# Shaping a nanobody against a VapC toxin

The target is a VapC family toxin from a type II toxin-antitoxin system of an unclassified Sphingobium. The site is largely helical, with adjoining loops, and mixes hydrophobic side chains with polar and charged ones.

Target sequence: MILVDSNIWRQTGNPGGDPTVQQWLSDNDANLALSAVVLGEMHFGMKLMPEGKRRTDIAHWLEQLSRSFEGSIVSFDQDCAVAFGELAAHEKRAGRNPSTIDLQIAAQAITHRMSIATRNVKDFAHSGVTLINPWEA

Starting nanobody: QVQLQESGGGLVQAGGSLRLSCKASGITLSNYDVTWYRQAPGKERELVALIYSGGSTYTVDSVKGRFTISRDNVQNTVYLEMNNLKPEDTAVYYCNAFKRAVGENYWGQGTQVTVSS

Every structure and every verdict on binding here comes from computation, not experiment. Residues are numbered sequentially along each chain, not by an antibody scheme. Each candidate is built on and compared with the incumbent, the best design so far.

## CDR2 and CDR3 against the helices

The first candidate, S56N+R100K, is predicted to be very harmful. In the starting binder, Ser56 hydrogen-bonds to target Glu70, while Arg100 forms a salt bridge with target Asp29 and hydrogen-bonds to the backbones of Asp29 and Ser68. Lysine keeps the charge but lacks arginine's broad fan of donors. That may matter, although the variant cannot be placed reliably enough to tell.

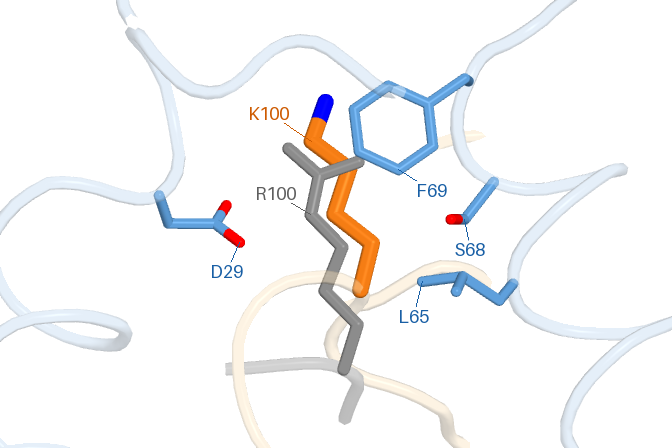
R100K, with the old side chain gray, the new one orange, and target Asp29, Leu65, Ser68 and Phe69 blue. In every panel, a dashed line is a polar contact in that particular model; only those that persist from model to model count as bonds in the text.

F98L+A101H is also predicted to do great harm. Binder Phe98 lies against target Trp61, Gln64 and Leu65, and binder Ala101 against target Leu25 and Ser26. No dependable binding mode emerges; losing the flat ring or crowding the alanine's space could each be responsible.

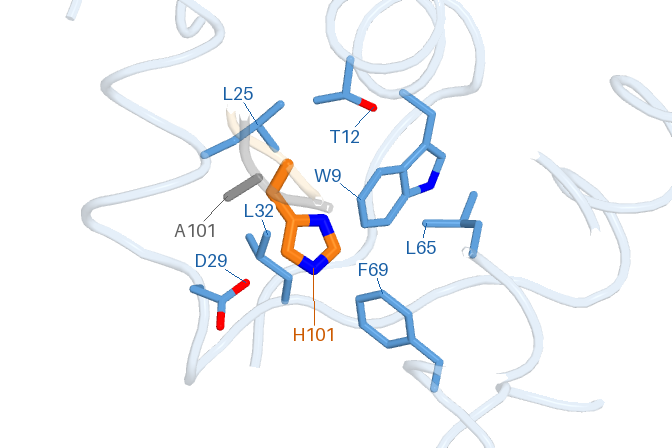
A101H among target residues including Leu25, Asp29 and Leu32.

For Y52F+F98E, the prediction is strongly harmful. Binder Tyr52 gives up the hydroxyl available for bonding to the backbone of target Arg67, and position 98 brings a charge toward hydrophobic target residues. Burying that charge would probably be costly, but the new geometry is uncertain.

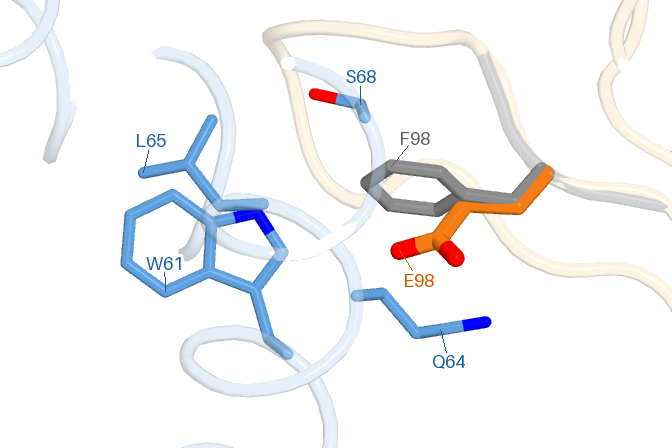
F98E laid onto the earlier design's pose, beside target Trp61, Gln64 and Leu65.

L50W+A101S is predicted to be helpful. Binder Trp50 rests on target Arg67 as leucine did, and Ser101 adds target Asp29 to its contacts with Leu25 and Ser26. Elsewhere, binder Thr35 and Tyr37 gain hydrogen bonds to target Arg67, and Tyr37 also to target Glu63, while binder Ser56 loses its bond to Glu70. An aromatic face suits arginine and a small polar group suits the approach to an aspartate, so either substitution may contribute. Both are carried forward.

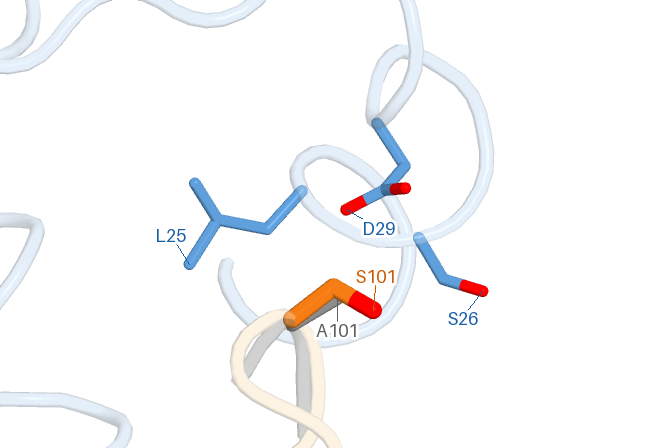
A101S beside target Leu25, Ser26 and Asp29.

Adding Y52T+S101T is predicted to help as well. Binder Thr101 keeps serine's contacts and hydrogen-bonds to target Ser26. The shorter Thr52 leaves target Arg67 and Glu70 for Ser68, while binder Trp50 takes over the bond to the Arg67 backbone and binder Asp33 bonds to Ser68. These gains apparently outweigh the loss of several binder-to-target links: Thr35 to Arg67, Tyr37 to Glu63 and Phe98 to Leu65. This candidate becomes the incumbent.

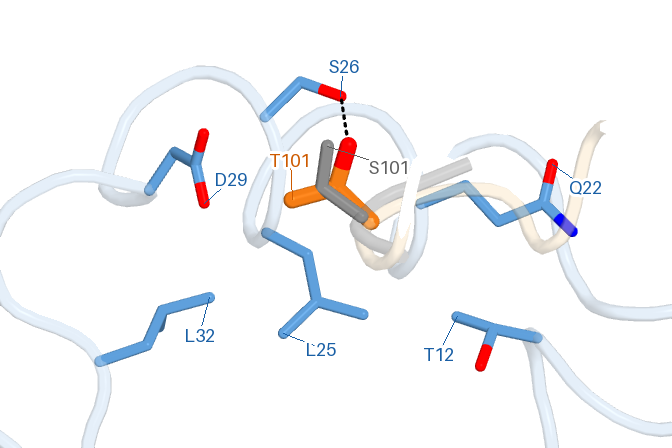
S101T with target residues including Leu25, Ser26 and Asp29.

## Around target Gln64 and Ser68

D33F+N96I is predicted to be severely harmful. The binder's Asp33 and Asn96 hydrogen-bond to target Ser68 and Gln64, respectively. Phe33 instead leans on target Gln64, Arg67 and Ser68, and Ile96 only grazes Gln64. Binder Trp50 and Tyr58 also lose their bonds to the target backbone. Nonpolar contact seems a poor exchange for this polar network.

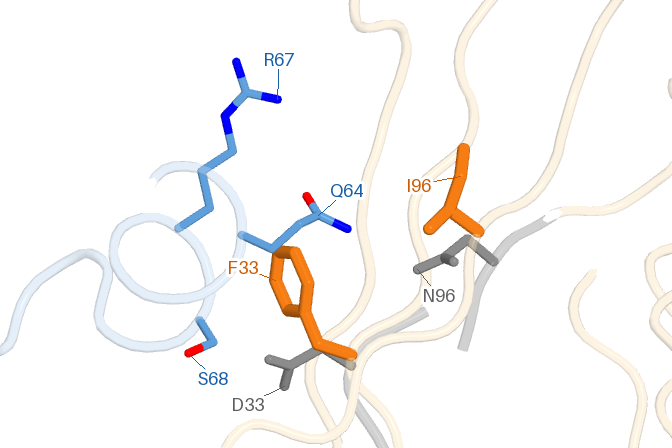
D33F+N96I facing target Gln64, Arg67 and Ser68.

With Y58H+R100H, the predicted harm is large. Binder His58 still touches target Glu70 but lacks tyrosine's bond to its backbone. Binder His100 hydrogen-bonds to target Asp29 and, through its own backbone, to Thr12, yet loses arginine's salt bridge and bonds to Ser68. Histidine, shorter and mostly neutral, probably cannot span the same partners.

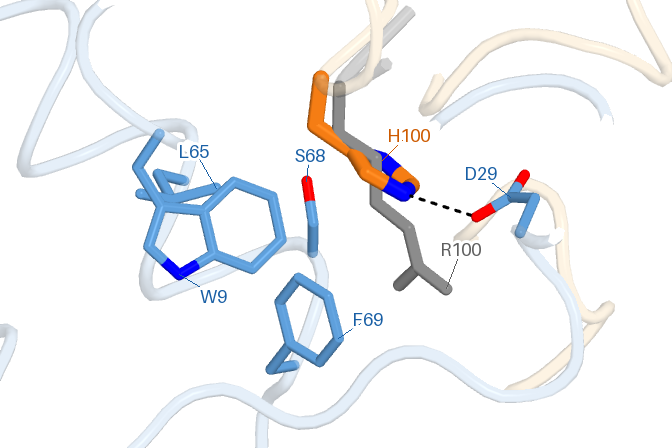
R100H near target Asp29, Ser68 and Phe69.

F98Y+N105E is predicted to be harmful. Binder Tyr98 hydrogen-bonds to target Trp61 where phenylalanine lay against it, and binder Glu105 keeps the bond to target Gln64 while adding His60. The lost aromatic packing may be worth more than the new bonds, whose polar groups must first shed water.

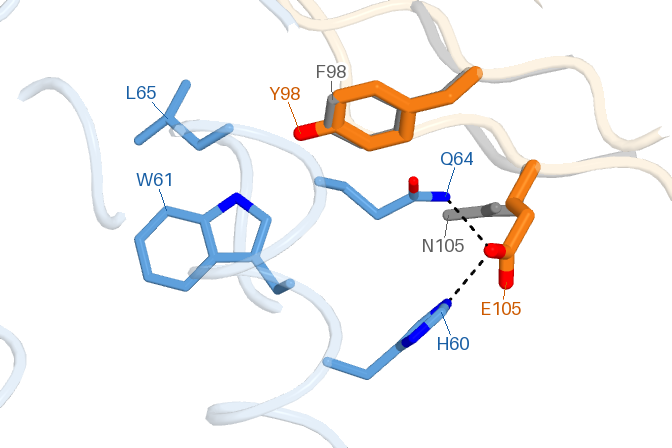
F98Y+N105E with target His60, Trp61, Gln64 and Leu65.

The candidate D33T+F98I comes out as very harmful in the prediction, and its position on the target is unresolved. Threonine may fall short of target Ser68, and branched isoleucine is unlikely to reproduce a ring's fit against target Trp61 and Gln64.

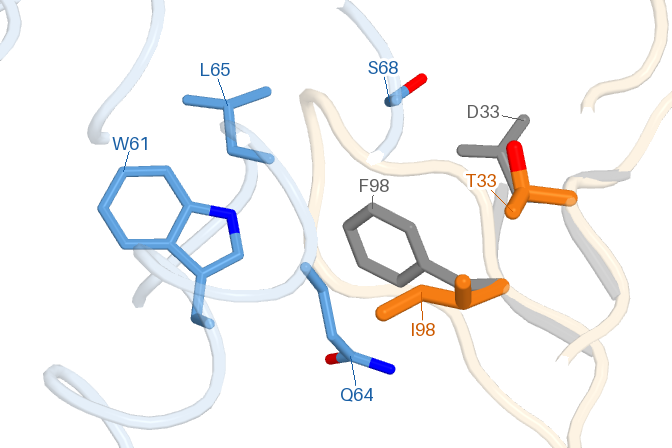
D33T+F98I overlaid on the earlier design's pose, near target Trp61, Gln64 and Ser68.

Severe harm is likewise predicted for N96I+R100L. Neither new side chain can hydrogen-bond, whereas the old ones engage target Gln64, Asp29 and Ser68. Removing that polar chemistry plausibly explains why no convincing complex is modelled.

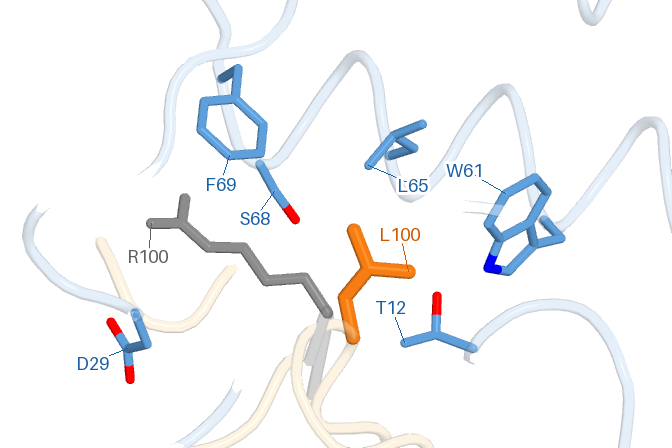
R100L amid target Asp29, Leu65, Ser68 and Phe69.

## The CDR3 loop and its flanks

Y58F+V102R is predicted to be harmless, leaving the design about level. Binder Phe58 stays against target Glu70 without the backbone bond, while position 102 trades contact with target Gln22 for hydrogen bonds to Gln23 and Ser26. Loss and gain may cancel, or both may be minor. The incumbent stays.

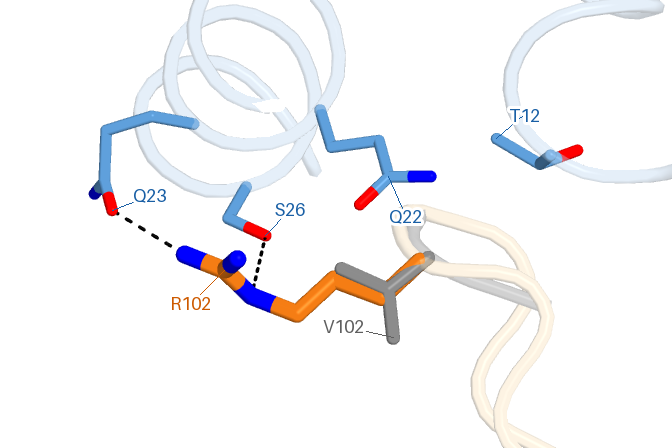
V102R beside target Gln22, Gln23 and Ser26.

F98Q+R100K is expected to be highly harmful. It removes both the ring against target Trp61 and the arginine linking target Asp29 to Ser68. Without a trustworthy structure, their shares of the damage cannot be separated.

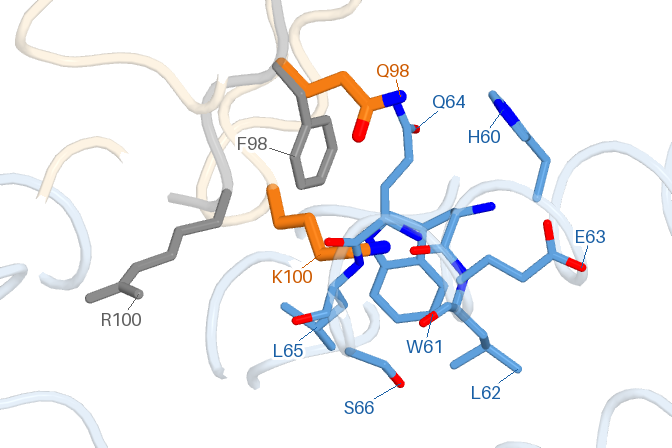
F98Q+R100K laid onto the earlier design's pose, along target His60 to Ser66.

The prediction for D33G+V102F is also very harmful. Binder Phe102 extends valine's contact with target Gln22 to Gln23 and Ser26, but Gly33 has no side chain to hold target Ser68. Binder Thr52 loses Ser68 too, and Trp50 its bond to the target Arg67 backbone, despite gains elsewhere. The same losses accompany D33F, suggesting that Asp33 helps organize its neighbors.

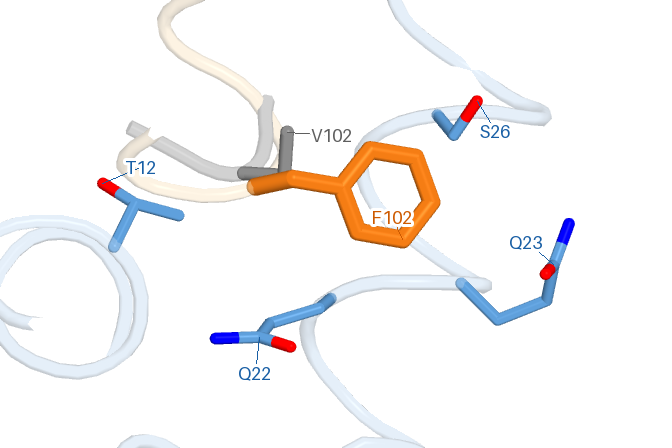
V102F beside target Gln22, Gln23 and Ser26.

Y58N+F98Q is predicted to do serious harm. Smaller amides replace the rings that meet target Glu70 and Trp61. They probably cover those surfaces poorly, though the variant's placement is too doubtful to show it.

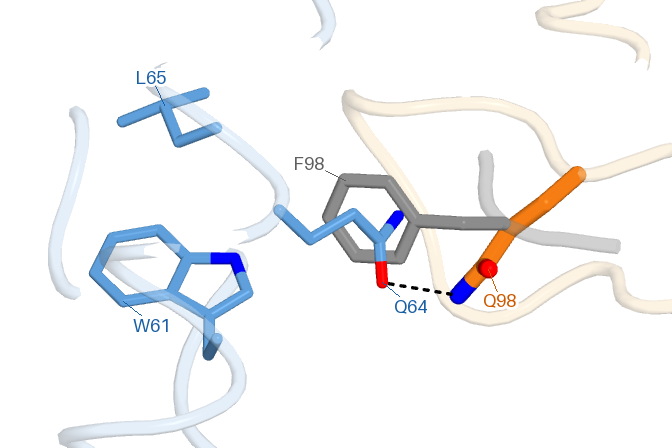
F98Q near target Trp61, Gln64 and Leu65.

F98T+R100K is computed to be strongly harmful, with no settled arrangement on the target. Threonine offers target Trp61 much less surface than phenylalanine, and lysine may again fail to replace arginine's hydrogen bonds.

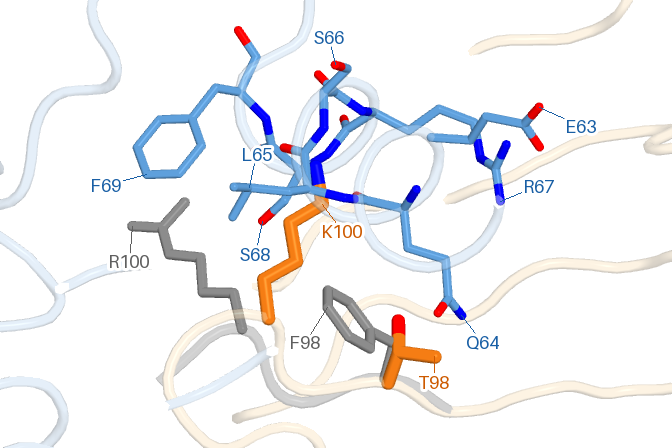
F98T+R100K superposed on the earlier design's pose, along target Glu63 to Phe69.

For D33E+F98L, the predicted effect is very harmful, and no reliable contacts can be read. Glutamate preserves charge and leucine preserves hydrophobicity, so the likely problem is reach toward target Ser68, shape against target Trp61, or both.

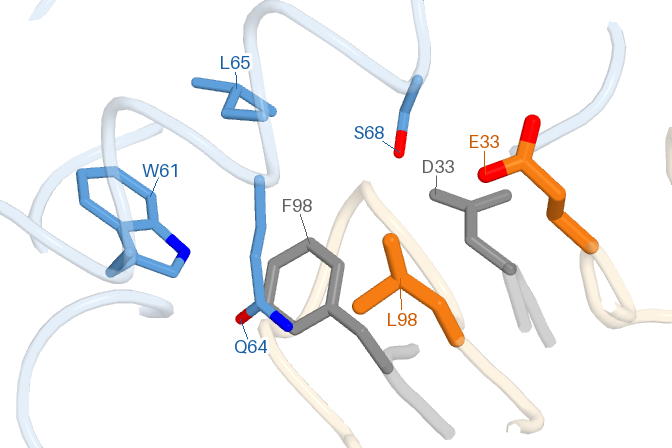
D33E+F98L with target Trp61, Gln64, Leu65 and Ser68.

## Around target Asp29 and His60

S53K+N105D is predicted to be harmless, with no real gain. Where binder Ser53 only brushes target Asp29, Lys53 forms a salt bridge, and binder Asp105 bonds to target His60 as well as Gln64. Binder Arg100, however, loses its bond to the target Ser68 backbone. That loss, or the cost of desolvating new charges, may offset the additions. Neither substitution is kept.

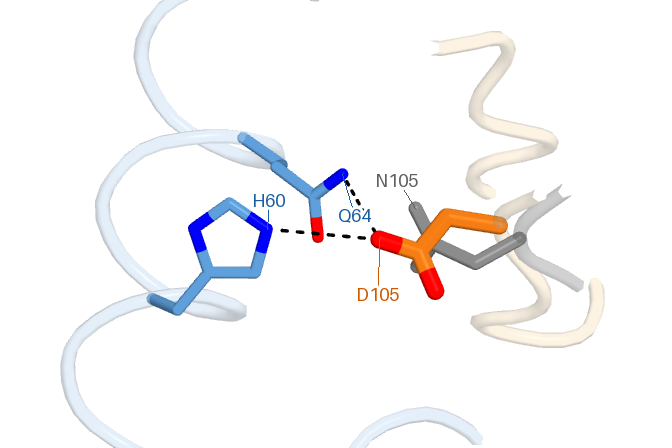
N105D facing target His60 and Gln64.

K99T+R100K is predicted to be greatly harmful. Binder position 99 loses only a faint touch on target Ser26. Binder Lys100 retains the salt bridge to target Asp29, lies against Trp9, Leu65 and Phe69, and bonds through its backbone to Thr12. Arginine's bonds to Ser68 and the Asp29 backbone disappear, which suggests that charge alone is insufficient here.

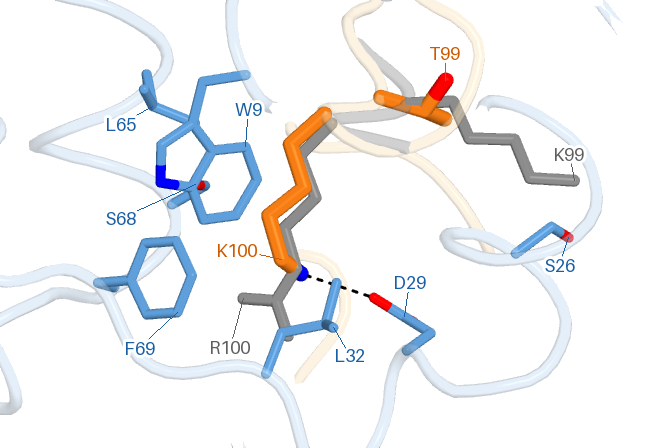
K99T+R100K among target Trp9, Ser26, Asp29, Ser68 and Phe69.

## The interface as a whole

The best design carries L50W+Y52T+A101T, with position 101 reached by way of serine. It is predicted to bind far better than the start, through a confidently modelled interface.

Final sequence: QVQLQESGGGLVQAGGSLRLSCKASGITLSNYDVTWYRQAPGKERELVAWITSGGSTYTVDSVKGRFTISRDNVQNTVYLEMNNLKPEDTAVYYCNAFKRTVGENYWGQGTQVTVSS

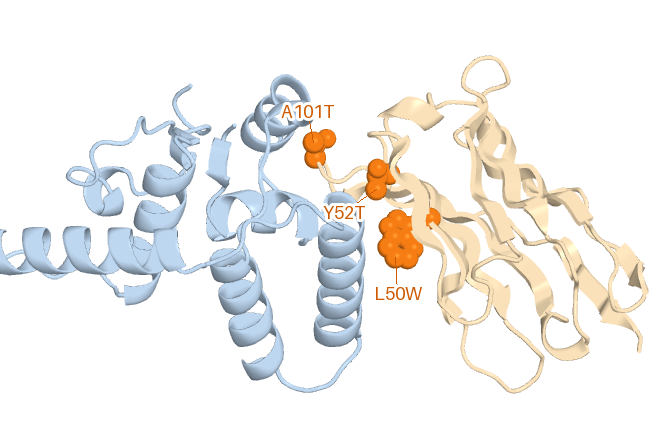
The final complex, with the target pale blue, the binder pale orange and side chains that differ from the start as orange spheres.

Because substitutions come in pairs, the preferences of single positions are inferences. In CDR3, the predictions favor phenylalanine at 98 against target Trp61 and Gln64, and arginine at 100 linking target Asp29 and Ser68. They also favor a small hydroxyl-bearing residue at 101 beside target Ser26, and hydrogen-bonding side chains at 96 and 105 for target Gln64. Outside that loop, they favor aspartate at 33 and compact threonine at 52 against target Ser68, with tryptophan at 50 on target Arg67.

Binder positions 53, 58, 102 and 105 tolerate some changes without predicted benefit. The predictions argue against replacing the binder's Phe98, Arg100 or Asp33, even with similar residues, against isoleucine in place of its Asn96, and against buying new contacts at the expense of these central ones.